# Reading a minibinder's interface with a nicotinamidase

An arginine on a strand of the target, a nicotinamidase from a Spirochaetales bacterium, lies within reach of both helices of a 69-residue minibinder. Every structure and outcome here is a computer prediction, not a laboratory measurement.

Target: MKAIGTTLIVVDMQYDFLEGGALAVAGATIEMAQKIERLSTLFDQVILTADDHPEDHISFETFAAHCVQNTEGAKLAITSRATVLYKGRNRETEEFSAFAQGRRINFIEGNDVYVCGVAGDYCVRQTIEDILQYAPEKRVFAIVDMIRSIDGLSYIDRDPFSGKVRFVTSEQVQKRIAFRQEE

Starting binder: MTKKEEYKLRYKIYSAIGDMLPAEIGRLFAEYKAKGGKDEDIAIRIETLREILTVVDAKEDENFNLAFQ

Computed backbone of the complex, before any changes:
């Protein structure tokens, strides 16, 4: 294959962040996770990120306890065969992004990088910011109908990336990839 | 050629132009890091290419939206 391809990064689609979970994000549902899983089959590479906190993690001073190691709430709601990057395992460190300080940025193989998941105002935002900082050659797309934020706002309502990130819907992703494959 | 076919062609052209930039930005960023992350001439070149890419990306998106809405 060509050196250029597509990567999907699915941020923290874990049961504790979904409807009914310990730190549920409004509108983040099993149905959304299933849509993401189906969408993921279109990409050359899929990376999942996941919180994996010890019981006394520093984030629990700010957020309800969530995604505790070896609990049902920490399990990913997406079952596709994909690389999983776990984060938040150090009790003393808040780690919103799997790519903090550029570590593991080289796992991202595609030049076109699509991001979805939860939460748009925390882990998704920091994930995108780290890609922009540590891999400036990447073209970054946020799949805005497959992102949910704790504050309930979409990036379309307020762009936190100063125009550096392209906003697309899942339908537009399907059309873009289908059209490229016609060539 | 229909109008939609024209927009698809324009989308393909802007996409192809945009595809040329990542490799050069990546090369410059690698050089930037190897020189300690302080070379202002390289930083300016990277930022210039990113600004051009932003313009090309906006044109690509405009024509994609017209072609596939």
């Amino acid at each position: 294959m060509k050196a250029i391809g597509t990567t999907l990064i699915v941020v923290d689609m874990q049961y504790d962040f979904l409807e009914g979970g310990a730190l549920a994000v409004a509108g983040a549902t099993i149905e959304m996770a299933q849509k993401i899983e189906r969408l993921s089959t279109l990409f050359d590479q899929v990376i999942l990120t996941a919180d994996d906190h010890p019981e006394d993690h520093i984030s629990f001073e700010t957020f309800a306890a969530h995604c505790v190691q070896n609990t049902e709430g920490a399990k990913l709601a997406i079952t596709s065969r994909a690389t999983v990057l776990y984060k938040g395992r150090n009790r003393e460190t808040e780690e919103f992004s799997a790519f903090a300080q550029g570590r593991r940025i080289n796992f991202i193989e595609g030049n076109d990088v699509y991001v979805c998941g939860v939460a748009g105002d925390y882990c998704v935002r920091q994930t995108i910011e780290d890609i922009l900082q540590y891999a400036p050659e990447k073209r970054v797309f946020a799949i805005v109908d497959m992102i949910r934020s704790i504050d309930g706002l979409s990036y379309i309502d307020r762009d936190p990336f100063s125009g550096k990130v392209r906003f697309v819907t899942s339908e537009q992703v399907q059309k873009r990839i289908a059209f490229r494959q016609e060539e | 050629m229909t109008k939609k076919e024209e927009y698809k062609l324009r989308y393909k052209i802007y996409s192809a132009i945009g595809d040329m930039l990542p490799a050069e930005i990546g090369r410059l960023f690698a050089e930037y890091k190897a020189k300690g992350g302080k070379d202002e001439d390289i930083a300016i070149r990277i930022e210039t290419l990113r600004e051009i890419l932003t313009v090309v990306d906006a044109k690509e998106d405009e024509n994609f939206n017209l072609a596939f809405q």

That arginine is Arg139. Below, residues numbered above 100 are the target's, and the rest are the binder's. Each trial modifies the working design, meaning the best so far, and is compared with it.

## Trial 1

Q: Is lysine in place of Pro22 worth making?

A: Probably not; binding is predicted to fall. Proline, in helix 1, only grazes the target. Lysine lies against Glu137 and Arg139, but Leu53 loses Arg139 and Phe64 loses Gln172. A positive charge may be unwelcome beside the arginine.

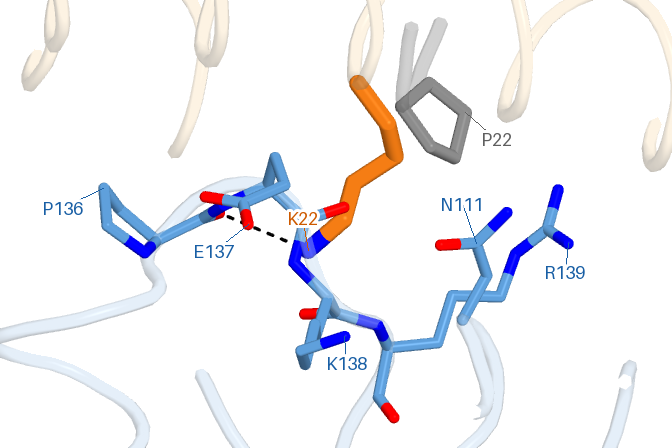
Lysine in place of Pro22 near Asn111, Glu137 and Arg139, with the old side chain gray, the new one orange and target residues blue. These views use one predicted model apiece and draw its polar contacts as dashes; only those that persist from model to model count as bonds in the text.

## Trial 2

Q: With glutamate in place of Ser15, is binding weaker?

A: No, it is predicted to be about the same. This helix 1 position trades a faint contact with Arg139 for a salt bridge to Arg180, perhaps too exposed to water to add much. Serine stays.

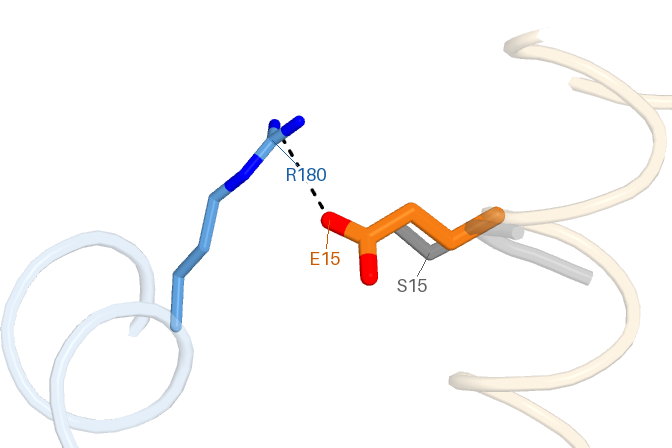
Glutamate in place of Ser15, with Arg180.

## Trial 3

Q: Does tyrosine in place of Arg50 sacrifice binding strength?

A: Yes, a large loss is predicted. The arginine, in helix 2, just brushes Leu132 and Pro136. With tyrosine, no reliable complex emerges, which such light contacts do not explain.

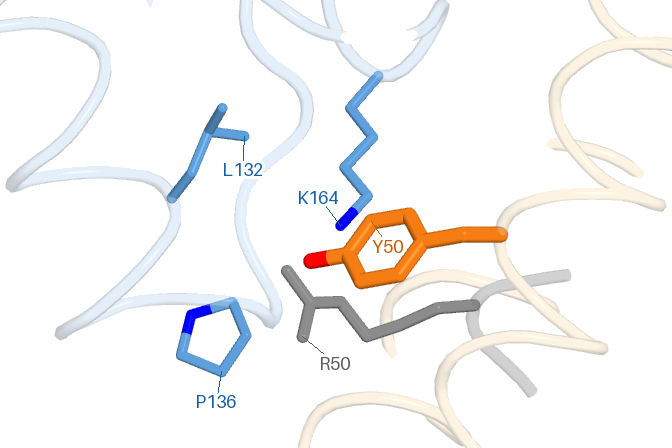
Tyrosine in place of Arg50, with Leu132, Pro136 and Lys164.

## Trial 4

Q: Would leucine in place of Phe64 pay off?

A: Probably not; weaker binding is expected. The helix 2 ring rests on Gln172, Lys175 and Arg176, whereas leucine meets Arg176 and Phe179. Salt bridges appear elsewhere, but Phe68 loses its backbone hydrogen bond with Lys175. A broad ring may cover these long side chains better.

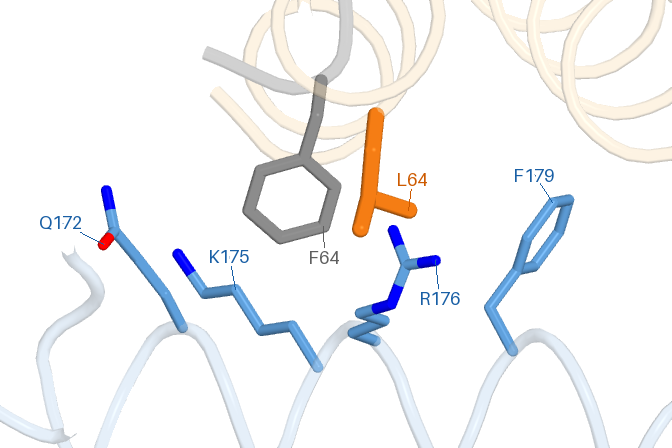
Leucine in place of Phe64, with Gln172, Lys175, Arg176 and Phe179.

## Trial 5

Q: Does the variant with leucine in place of Gly18 bind less well?

A: Yes, far less well in the prediction. Glycine, in helix 1, scarcely meets Arg139. Leucine presses against it, and the arginine exchanges its salt bridge with Asp19 for pairings with Asp57 and Glu60. The added bulk seems to displace it.

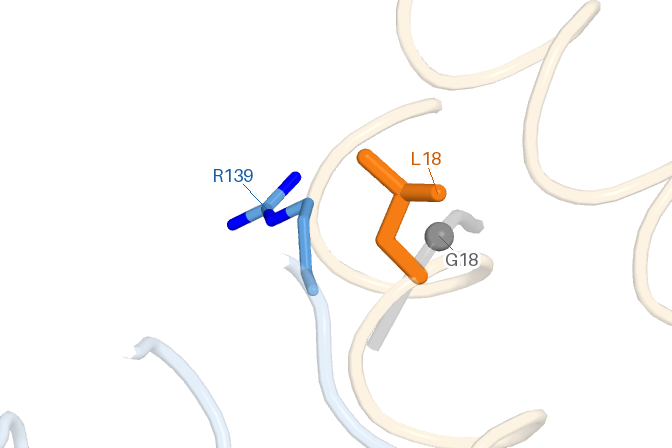
Leucine in place of Gly18, with Arg139.

## Trial 6

Q: Does lysine in place of Phe68 cost binding strength?

A: Yes, the predicted cost is large. At the end of helix 2, phenylalanine lies against Lys175 and Phe179. Lysine yields no dependable pose, plausibly because it removes a hydrophobic surface and brings like charge toward Lys175.

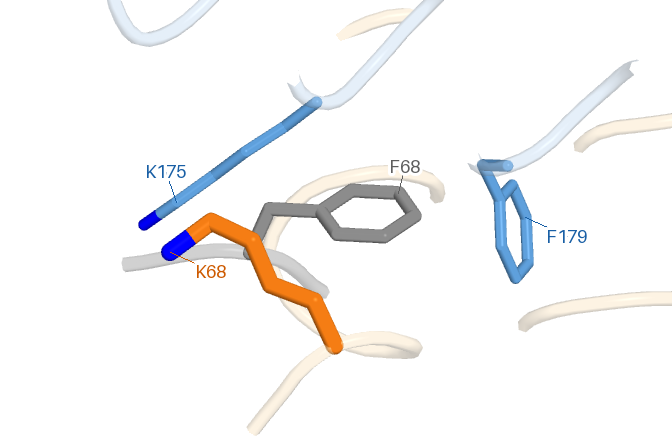
Lysine in place of Phe68, with Lys175 and Phe179.

## Trial 7

Q: Is serine in place of Asp57 worthwhile?

A: Probably, yes; a gain in binding is predicted. This helix 2 position swaps its salt bridge with Arg166 for a hydrogen bond. Gly18 gains a backbone hydrogen bond with Arg139, and Pro22 settles against that arginine, though Phe64 loses Gln172. With Glu60 and Asp61 already pairing with Arg166, a smaller, neutral neighbor may fit better. Ser57 joins the working design.

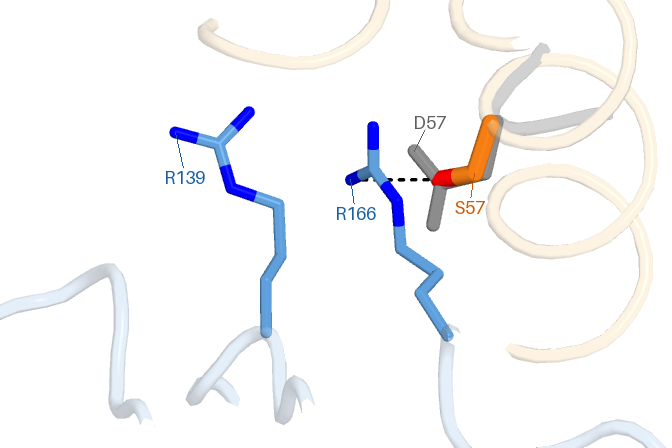
Serine in place of Asp57, with Arg139 and Arg166.

## Trial 8

Q: Is binding poorer with phenylalanine in place of Leu53?

A: Yes, it is predicted to be much poorer. Leucine reaches from helix 2 to nestle against Arg139. The variant has no convincing bound arrangement, suggesting that the ring is too bulky for this space.

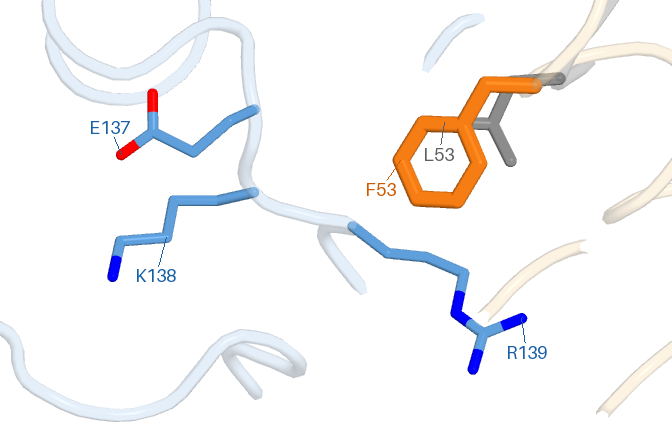
Phenylalanine in place of Leu53, with Glu137, Lys138 and Arg139.

## Trial 9

Q: Does glutamine in place of Glu60 give up binding strength?

A: Yes, predicted strength drops. Glutamate, in helix 2, forms salt bridges with Arg166 and Arg176, while glutamine merely skims Arg139. The hydrogen bonds from Ser57 and Gly18 also vanish. Since the side chains are similar in shape, charge is probably what matters.

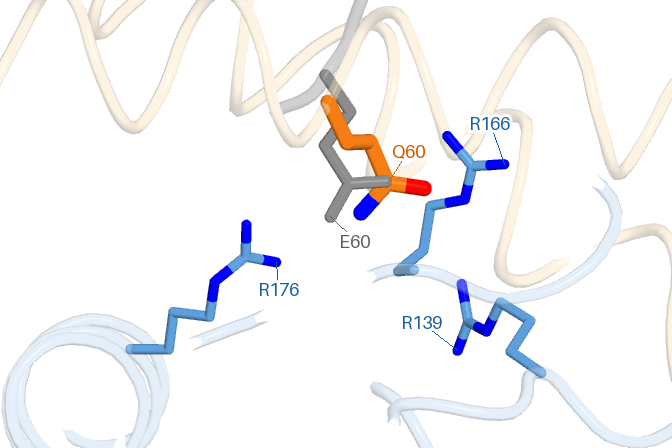
Glutamine in place of Glu60, with Arg139, Arg166 and Arg176.

## Trial 10

Q: Are glutamate in place of Ser15 and valine in place of Ile46 worth making together?

A: Probably, yes; binding is predicted to improve. Glu15 forms a salt bridge with Arg180, despite the nearby negative charge of Glu183. In helix 2, Val46 rests on Pro136, which isoleucine hardly reaches. Glutamate alone made little difference, but that was before Ser57, so neither replacement can take the credit. Both are carried forward.

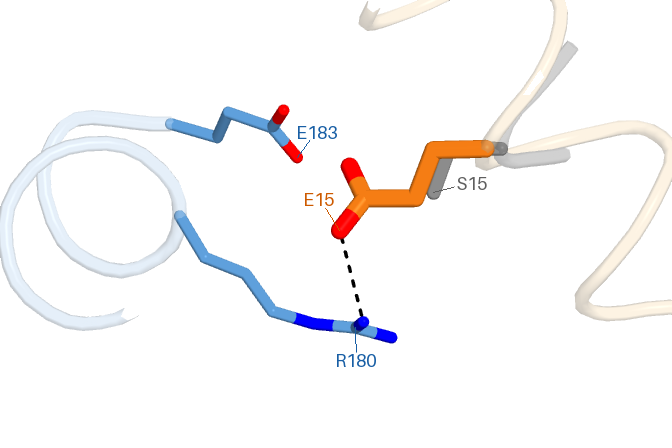
Glutamate in place of Ser15, with Arg180 and Glu183.

## Trial 11

Q: Does this working design bind less well with tyrosine in place of Arg50?

A: Yes, a steep fall is predicted. Arg50 now lies along Pro136 and hydrogen-bonds to its backbone. Tyrosine again leaves the pose uncertain. A rigid ring may be unable to follow this loop as a flexible arginine can.

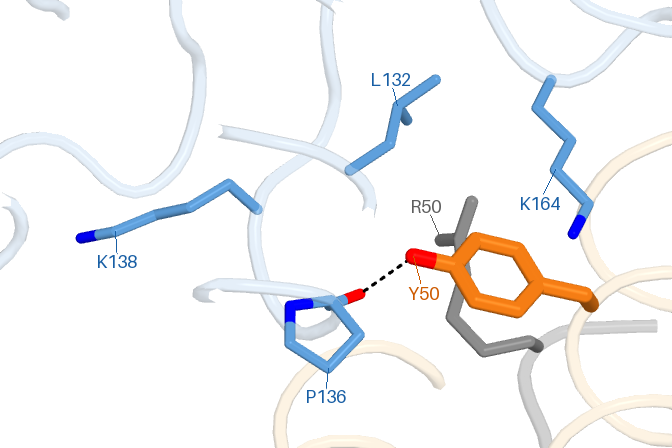
Tyrosine in place of Arg50, with Leu132, Pro136, Lys138 and Lys164.

## Trial 12

Q: Do glycine in place of Lys12 and phenylalanine in place of Leu53 sacrifice binding strength?

A: Yes, heavily, according to the prediction. No trustworthy pose remains. Glycine removes a helix 1 side chain that touches Phe179 and Glu183, and may loosen the helix. However, Phe53 alone was already very damaging, so glycine's share is unknown.

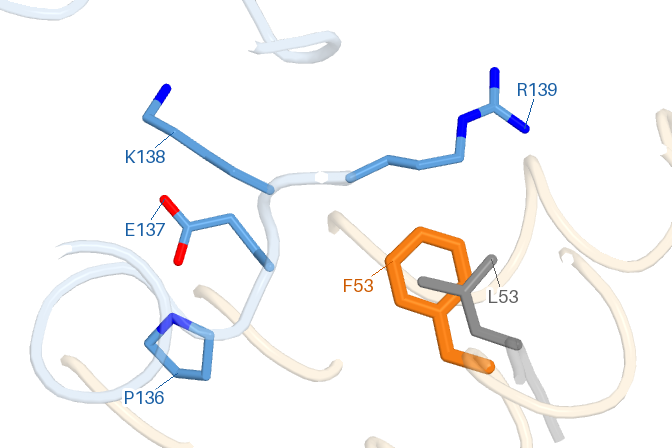
Phenylalanine in place of Leu53, with Pro136, Glu137, Lys138 and Arg139.

## Trial 13

Q: Would leucine in place of Lys12 and tryptophan in place of Phe64 pay off?

A: Probably not; binding is predicted to fall sharply. Leu12 keeps Phe179 but loses Glu183, and Trp64 shifts from Gln172 toward Phe179. Hydrogen bonds from Ser57 and Phe68 disappear. The lost charge, the larger ring or both could be responsible.

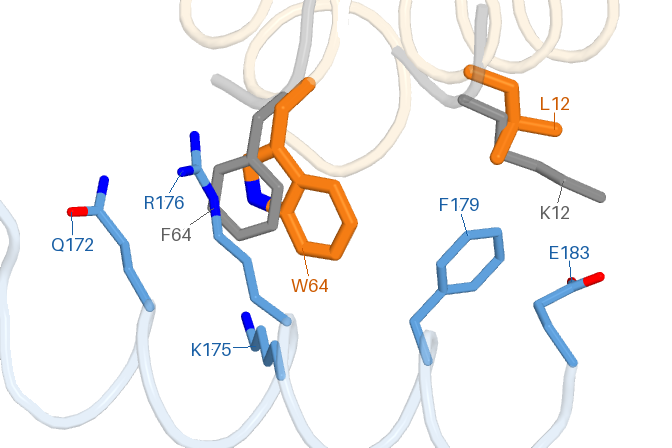
Leucine in place of Lys12 and tryptophan in place of Phe64, with Lys175, Arg176, Phe179 and Glu183.

## Trial 14

Q: Does the variant with valine in place of Pro22 bind less well?

A: No, it is predicted to bind better. Valine keeps proline's contacts with Asn111 and Arg139 and adds Glu137. Lys12 gains a salt bridge with Glu183, although Gly18 and Asn65 lose hydrogen bonds and Glu15 nears the like-charged Asp112. Lysine also reached Glu137 yet fared worse, so a compact, uncharged side chain appears to suit this spot. Val22 is kept.

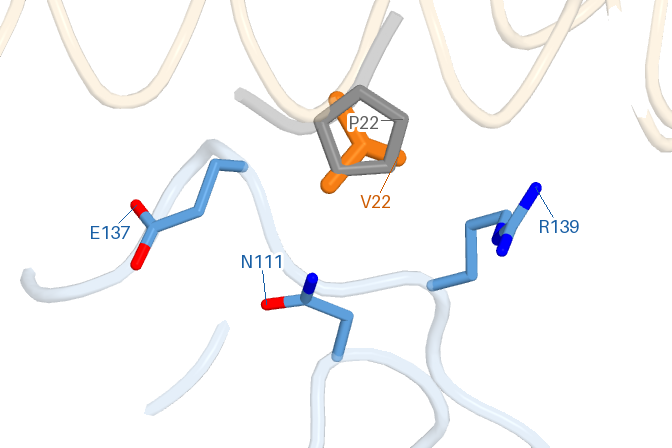
Valine in place of Pro22, with Asn111, Glu137 and Arg139.

## Trial 15

Q: Do histidine in place of Tyr11 and proline in place of Asp61 cost binding strength?

A: Yes, a severe loss is expected, with no credible pose. Tyr11, in helix 1, leans on Phe179, and Asp61 pairs with Arg166 and Arg176. Histidine offers a smaller ring, while proline removes the charge and may kink helix 2. Their effects cannot be separated.

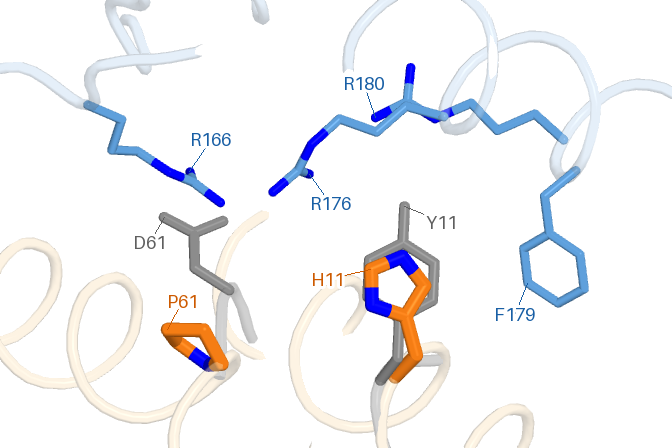
Histidine in place of Tyr11 and proline in place of Asp61, overlaid on the earlier design's pose, with Arg166, Arg176, Phe179 and Arg180.

## Trial 16

Q: Are isoleucine in place of Phe29 and leucine in place of Asp61 worthwhile?

A: Probably not; predicted binding is far weaker, and the binder docks differently. Phe29, in helix 1, covers Tyr134 and Pro136, but Ile29 only grazes Gln101. Leu61 meets Asn106 and Phe107, leaving aspartate's arginine partners behind. Either lost anchor might explain the move.

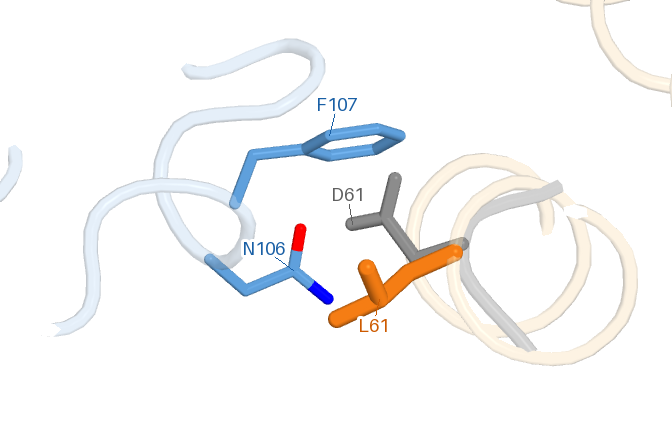
Leucine in place of Asp61, with Asn106 and Phe107 and the old binder overlaid on the new pose.

## Trial 17

Q: Is binding weaker with methionine in place of Phe64 and threonine in place of Asn65?

A: Yes, it is predicted to be much weaker. Met64 retains Arg176 but loses Lys175, and Thr65 gives up asparagine's faint touch on Gln172. Losing the ring may matter, as with leucine, but threonine's branching could also strain helix 2.

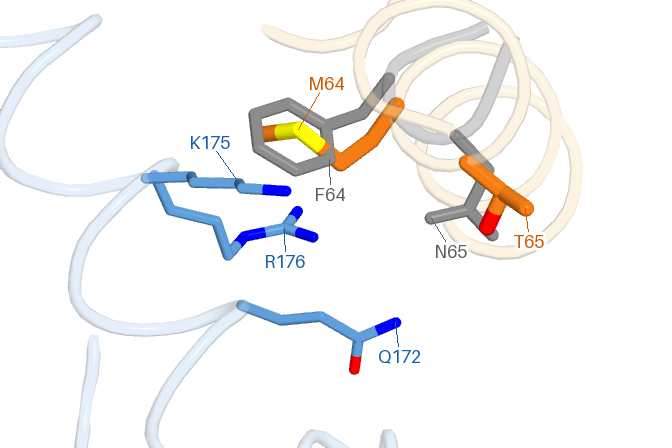
Methionine in place of Phe64 and threonine in place of Asn65, with Gln172, Lys175 and Arg176.

## What this target wants

The best design comes from trial 14 and carries Glu15, Val22, Val46 and Ser57. Its interface is modelled with confidence, and it is predicted to bind far better than the starting binder.

Final binder: MTKKEEYKLRYKIYEAIGDMLVAEIGRLFAEYKAKGGKDEDIAIRVETLREILTVVSAKEDENFNLAFQ

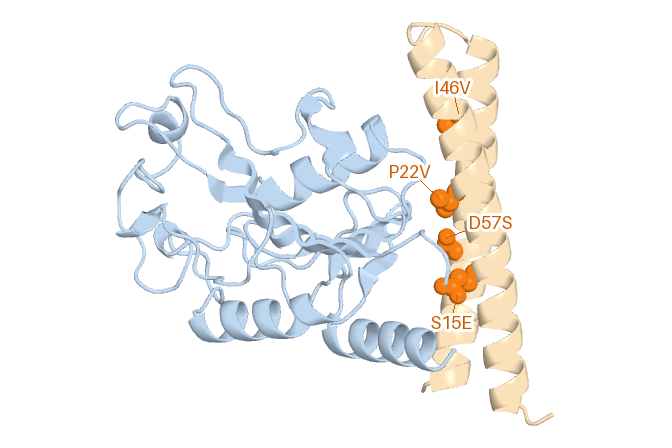
The final complex, with the target pale blue, the binder pale orange and side chains that differ from the start as orange spheres.

Around the target's Arg139, the predictions favor modest side chains: glycine at binder position 18, valine at 22 and leucine at 53, with Asp19 supplying a salt bridge. Arg166 and Arg176 are best served by acidic residues at 60 and 61, with a small, neutral hydrogen-bonding partner at 57.

Along the target helix bearing Lys175 and Phe179, the predictions favor phenylalanine at 64 and 68. The loop at Pro136 suits a flexible arginine at 50. Tyr11, Lys12, Glu15, Phe29 and Val46 also make contacts, though their individual value is less certain.

The predictions argue against extra bulk at 18 or 53, tyrosine at 50, lysine at 22 or 68, and removing the charge at 60. A new salt bridge alone does not ensure better predicted binding.